The target is a toxin from cyanobacteria (Cyanophyceae), or one domain of it, with the sequence: MNQVFKRPLAETDLDEIWDYIAEDSPERAANFLRKLYTKMQILVASPNIGRKRDELAPGLRSFPYGNYVIFYVPTENGIDVVRVLQGSRDVEQVFQSTEDKAETE

The starting design is a helical minibinder of 88 residues: NNKSKKDDEKVDVSEEEMEELDDLFNFILDIVKKHDEGLYELLVDIIEYFKRNKNEFAKESLLEALAELAKKIPEIEKEYEEVKKILQ

Predicted complex (target, then binder):
Amino acid sequence: MNQVFKRPLAETDLDEIWDYIAEDSPERAANFLRKLYTKMQILVASPNIGRKRDELAPGLRSFPYGNYVIFYVPTENGIDVVRVLQGSRDVEQVFQSTEDKAETE
Amino acid sequence: NNKSKKDDEKVDVSEEEMEELDDLFNFILDIVKKHDEGLYELLVDIIEYFKRNKNEFAKESLLEALAELAKKIPEIEKEYEEVKKILQ
């Protein structure tokens, strides 16, 4: 069955989301991330529902959830989650820096 | 680059247009839920995001999701086209 793979920078993004929400409520942080992971699993089954973002990176799609946007690439076996960013972020700036993807490994 | 800046531009939707959209969304949601609970949940999230943000990014996210759903669920094609007419 299809799988959610998360790139190192996406894992870092998720940790930062946890830290931000959990500062006020670890229970709310756990609940939000659980729902976010559930959305990723649903995207595995219907990966074309996200908006195409080929202008940012080849094959990239976006799906908004809460104050965040899931950036992912559909794969043969599921999805590859590239980043999870606040909707206010300047995504062009984020995706122009390929070194940031390597630094978190 | 122009696409990202356009994404932040507000989408003007009158109160009357939003009432029409809500009727269309409710119809589409009822049909989608009967076909696939997961797709229903995704559509609820995108509609809520659109109502909260009302910008070009939210509009394009909604329209692309509805286009994909209409391919999978032909019963909503007419309502999808009506949503497009209102939001274009």

The target site combines a hydrophobic patch, including Ile42, Ile49, Phe63 and Pro64, with the basic residues Lys39, Arg51 and Arg53. The binder covers it with helices 3 and 4 and its N-terminal region. All structures and changes in binding are computational predictions, unconfirmed by measurement. Each step is compared with the baseline, the best design up to that point.

In step 1, Asn1 to Ala in the binder is expected to leave affinity essentially intact. The terminal Asn rests against target Glu92, whereas Ala has no lasting contact, suggesting that this interaction contributes little. The starting design remains the baseline.

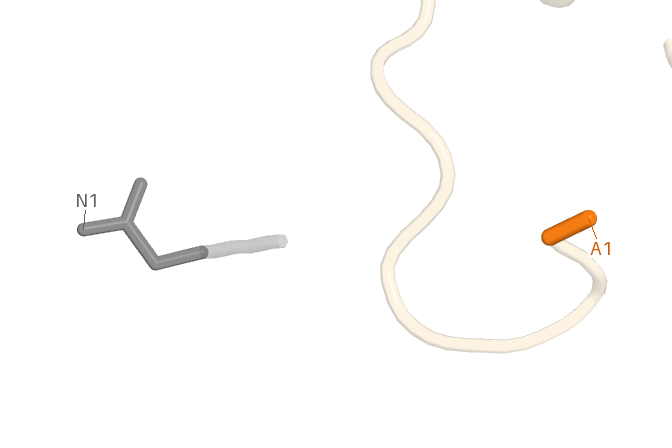
Asn1 to Ala, with the old binder superposed on the new pose, the old side chain gray and the new orange; target residues, blue in close-ups, are too distant to appear. Dashes in these pictures mark polar contacts in a single prediction; the description keeps to bonds found in a majority of the models.

Step 2 substitutes Ile46 to Ala, and predicted binding is greatly enhanced. Ile, in helix 3, packs against target Phe63, while Ala only grazes Phe63 and Pro64; binder Asp45 also loses contact with Phe63. Reduced contact does not itself explain the gain, but removing a β-branched side chain may favor the helix or ease its fit. Ala46 is carried forward.

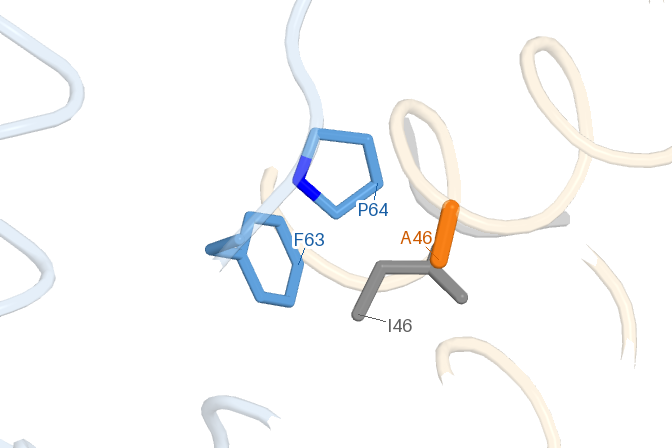
Ile46 to Ala, beside target Phe63 and Pro64.

In step 3, Ala46 to Val with Glu64 to Ile leaves the modelled hold on the target much looser. Val restores both β-branching and packing against target Phe63. In helix 4, Ile64 still touches target Arg51 but lacks the salt bridge to it and the hydrogen bond to the target Lys52 backbone. Either substitution could be responsible, and neither is kept.

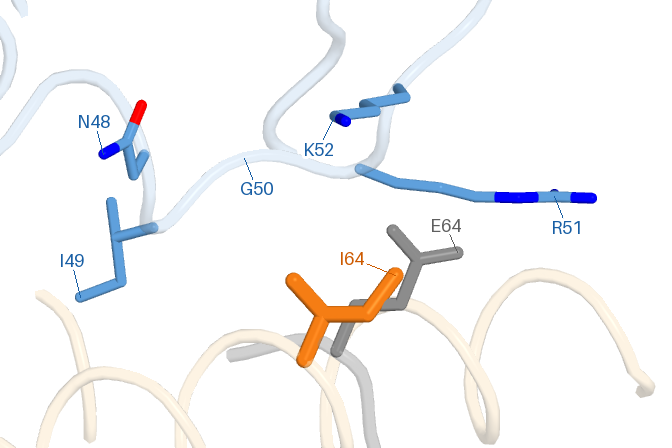
Glu64 to Ile, with target residues Asn48 through Lys52.

For step 4, Glu64 to Asp, predicted binding persists nearly unchanged. The shorter acid stays against target Arg51 but also gives up the salt bridge and the hydrogen bond to target Lys52. These bonds therefore appear dispensable, at least while the negative charge remains. The baseline retains Glu64.

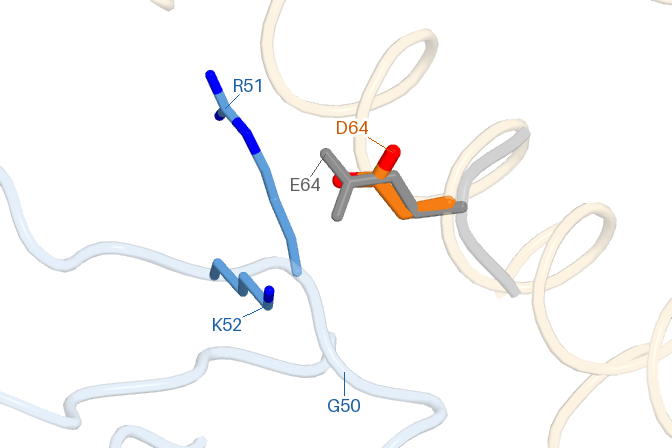
Glu64 to Asp, near target Gly50, Arg51 and Lys52.

The prediction for step 5, Ala46 to Leu, is essentially unaltered binding. Leu lies against target Phe63 and Pro64. Binder Leu39 and Phe57 gain contacts with target Ile49 and Pro64, respectively, while binder Asp45 and Ala65 lose packing against target Lys39 and Ile49. Since Leu is as large as Ile, shape or helix preference probably matters more here than volume. Ala46 stays.

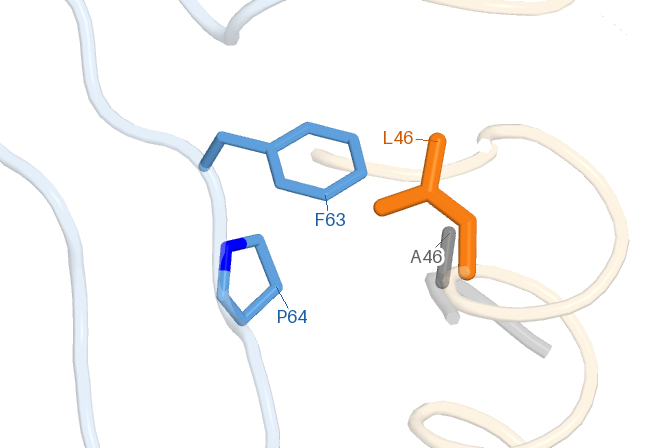
Ala46 to Leu, beside target Phe63 and Pro64.

In step 6, computed binding with Asn1 to Trp worsens. Neither the baseline Asn nor the bulky Trp keeps a stable contact with the target, so the contacts do not explain the decline. Asn1 is retained.

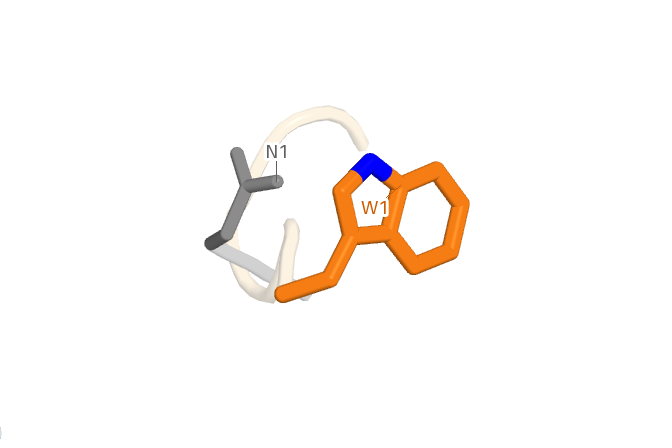
Asn1 to Trp, with the old binder superposed on the new pose and no target residue near enough to draw.

In step 7, Asp8 to Phe with Gly38 to Leu is expected to lower affinity. Asp8, in a loop, has no regular partner, whereas Phe reaches target Ser88 and Asp90. In helix 3, Leu38 presses against target Ile42, which Gly only brushes. Added contact thus need not help; crowding near Ile42 is one possibility, but the effects are not separated. The pair is set aside.

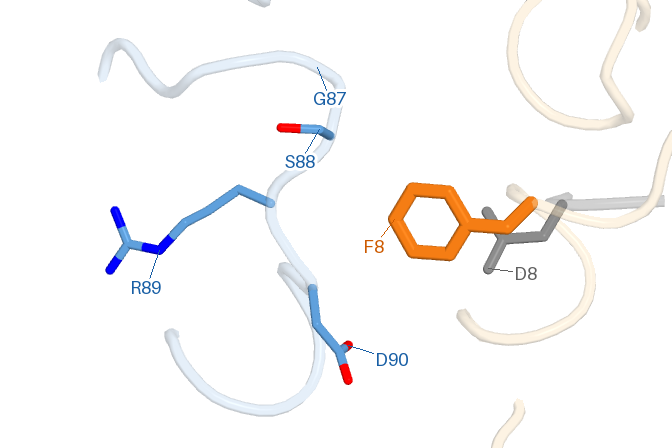
Asp8 to Phe, with target residues Gly87 through Asp90.

Step 8 combines Tyr49 to Ile with Lys72 to Thr, and predicted binding is greatly diminished. Ile49, in helix 3, keeps contact with target Pro64 and adds Tyr65, while Thr72, in helix 4, loses a glancing contact with target Ser46. Binder Asp45 no longer packs against target Lys39 and Tyr65, nor binder Phe57 against target Arg51. These wider losses suggest a disturbed fit, attributable to neither substitution alone. The baseline stands.

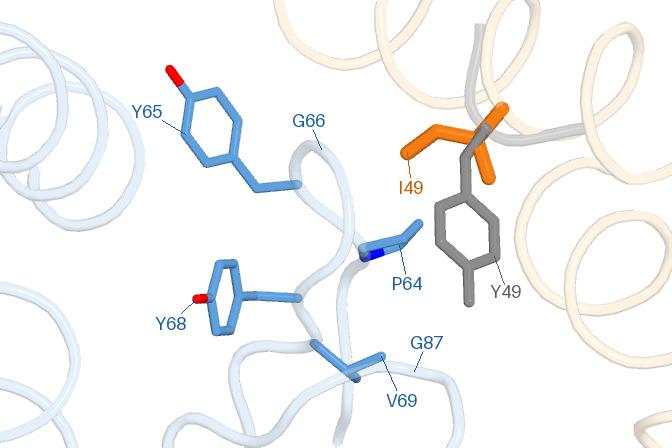
Tyr49 to Ile, among target residues including Pro64, Tyr65 and Val69.

In step 9, Asp8 to Asn with Leu42 to Phe leaves the modelled hold much looser. Position 8 remains without a steady partner. Leu42, in helix 3, nestles among target Lys39, Ile42, Leu43, Ile49 and Phe63; Phe keeps the hydrophobic partners, but both it and binder Asp45 lose packing against Lys39. Binder Ser4 trades contact with target Glu92 for a hydrogen bond to Asp90. The ring may fit this patch poorly, although it is not tested alone. Neither substitution is kept.

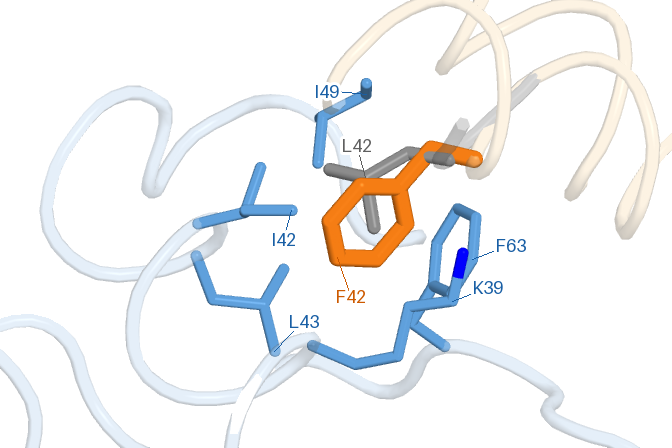
Leu42 to Phe, amid target Lys39, Ile42, Leu43, Ile49 and Phe63.

For step 10, Glu60 to Tyr, predicted binding deteriorates. Both side chains lie against target Arg51 from helix 4, but with Tyr the salt bridge from binder Glu64 to Arg51 disappears. Because step 4 tolerates losing that bridge, the likelier cause is reduced negative charge or added bulk beside the arginine. Glu60 stays.

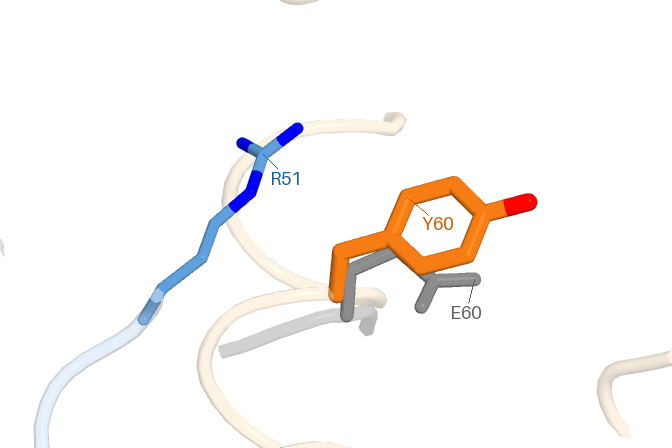
Glu60 to Tyr, beside target Arg51.

The prediction for step 11, Asp7 to Glu with Ser61 to Trp, is severely impaired binding. In the baseline, Asp7 of helix 1 forms salt bridges with target Arg51 and Arg53, and Ser61 of helix 4 sits against target Pro64. The variant cannot be placed reliably, so its contacts are unknown. Trp may be too large, or the longer acid may misalign the bridges. Both are discarded.

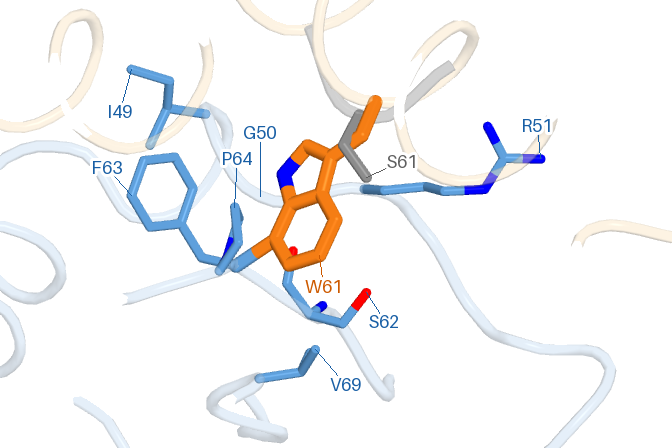
Ser61 to Trp, with target residues including Arg51, Phe63 and Pro64.

In step 12, computed binding with Asp8 to Gln and Arg52 to Ile worsens. Gln8 gains a faint contact with target Gly87, while Ile52, in helix 3, loses the faint contact of Arg with target Asn67. Such marginal changes hardly account for the result, and the baseline is unchanged.

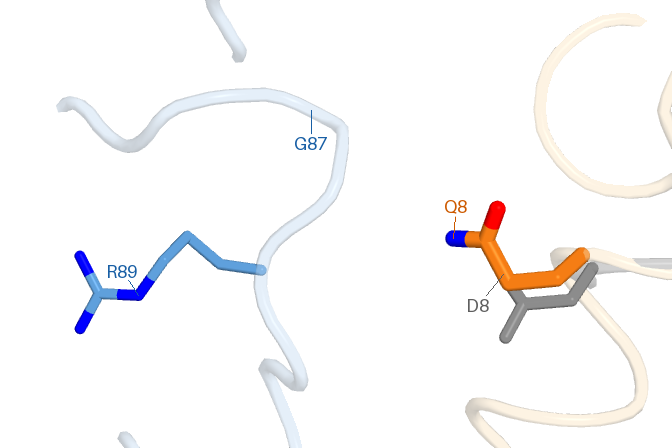
Asp8 to Gln, near target Gly87 and Arg89.

In step 13, Asp8 to Phe with Phe57 to Asp is expected to raise affinity. Phe8 again meets target Ser88 and Asp90. In helix 4, Asp57 replaces aromatic packing against target Arg51 and Val69 with salt bridges to Arg51 and Arg53. Binder Lys5 gains contact with target Glu92, and binder Glu64 loses its bridge to Arg51. An acid plausibly suits these arginines, but neither substitution is isolated. Both enter the baseline.

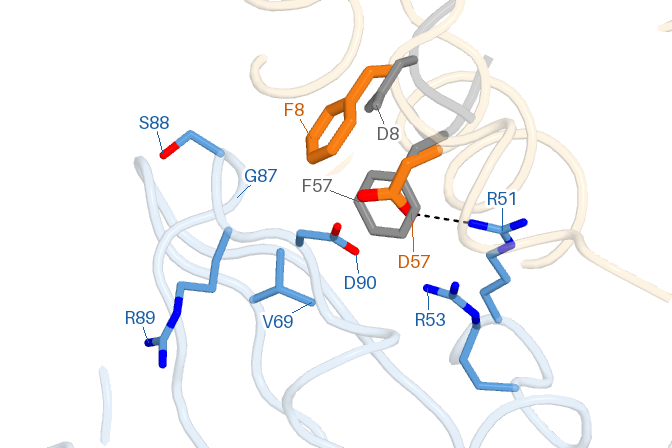
Phe57 to Asp and Asp8 to Phe, with target residues including Arg51, Arg53, Ser88 and Asp90.

Step 14 combines Glu41 to Gly with Leu42 to Lys, and predicted binding is sharply diminished. In baseline helix 3, Glu41 pairs with target Lys39, and Leu42 occupies the hydrophobic patch. No dependable arrangement emerges for the variant. Gly removes an acid and may weaken the helix, while Lys would bring charge among nonpolar residues. Neither is retained.

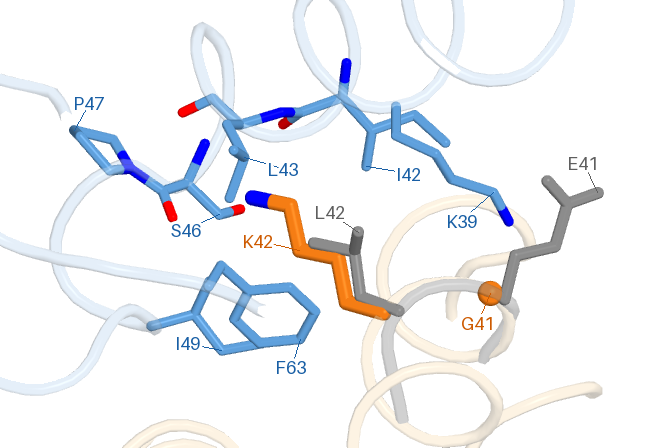
Leu42 to Lys and Glu41 to Gly, superposed on the earlier pose, with target residues including Lys39, Ile42, Ile49 and Phe63.

In step 15, Tyr49 to Lys leaves the modelled hold looser. Tyr spans target Pro64 and Val69, whereas Lys keeps only Pro64; binder Phe8 also loses contact with target Asp90. A broad ring probably covers this nonpolar surface better than a flexible, charged chain. Tyr49 stays.

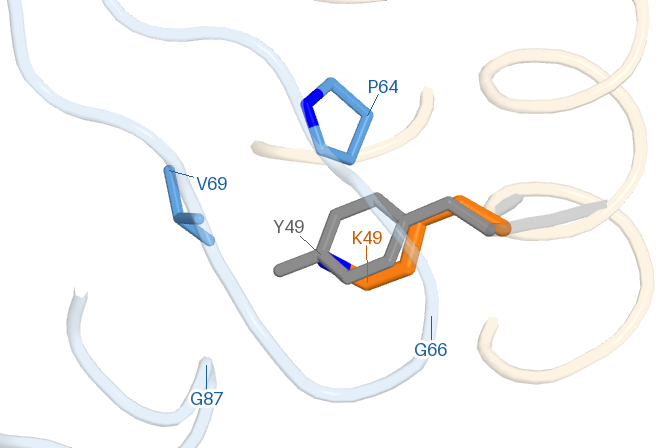
Tyr49 to Lys, near target Pro64, Gly66, Val69 and Gly87.

For step 16, Asp45 to Gln with Tyr49 to Arg, predicted binding deteriorates greatly. Asp45, in helix 3, forms a salt bridge with target Lys39 and touches Tyr65, while Tyr49 covers target Pro64 and Val69. The variant's placement is too uncertain to assign contacts. Removing an acid and adding a base may be unfavorable at this already basic site. The pair is not kept.

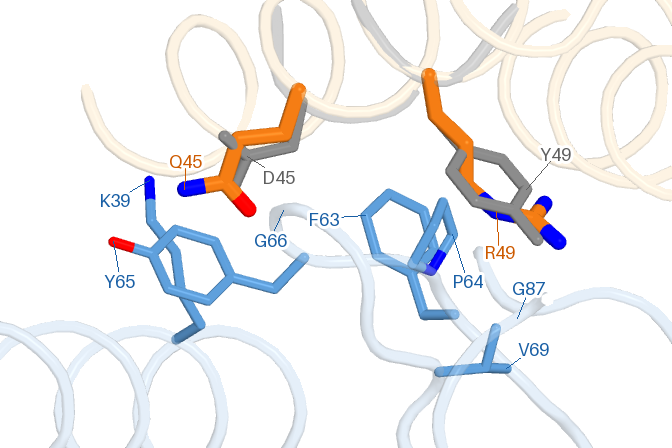
Asp45 to Gln and Tyr49 to Arg, superposed on the earlier pose, with target residues including Lys39, Pro64, Tyr65 and Val69.

The best design of the series is that of step 13, carrying Asp8 to Phe, Ile46 to Ala and Phe57 to Asp. Its interface is modelled with confidence, and its predicted binding is far better than that of the start. Its sequence is: NNKSKKDFEKVDVSEEEMEELDDLFNFILDIVKKHDEGLYELLVDAIEYFKRNKNEDAKESLLEALAELAKKIPEIEKEYEEVKKILQ

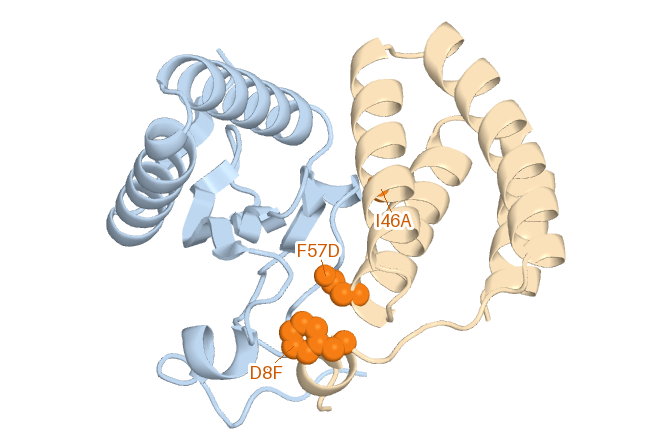
The final complex, with the target pale blue, the binder pale orange and side chains that differ from the start as orange spheres.

The predictions favor a binder that covers the hydrophobic patch closely and meets the adjoining basic residues with acids. Binder Leu42 lies among target Ile42, Leu43, Ile49 and Phe63, with binder Ala65 and Leu69 also against Ile49. An aromatic Tyr49 and a small Ser61 meet target Pro64. Binder position 46 prefers Ala or Leu to β-branched Ile. Binder Asp7, Asp57, Glu60 and Glu64 gather around the target's Arg51 and Arg53 region, while binder Glu41 and Asp45 pair with target Lys39. Phe8 extends the interface to target Ser88 and Asp90, though its separate value is unknown.

The predictions disfavor Trp at binder position 1, Lys at 49 and Tyr at 60. With less certainty, because the evidence comes from paired substitutions, they also argue against aromatic or charged residues at 42, added bulk at 38 or 61, and removal of the acids facing target Lys39.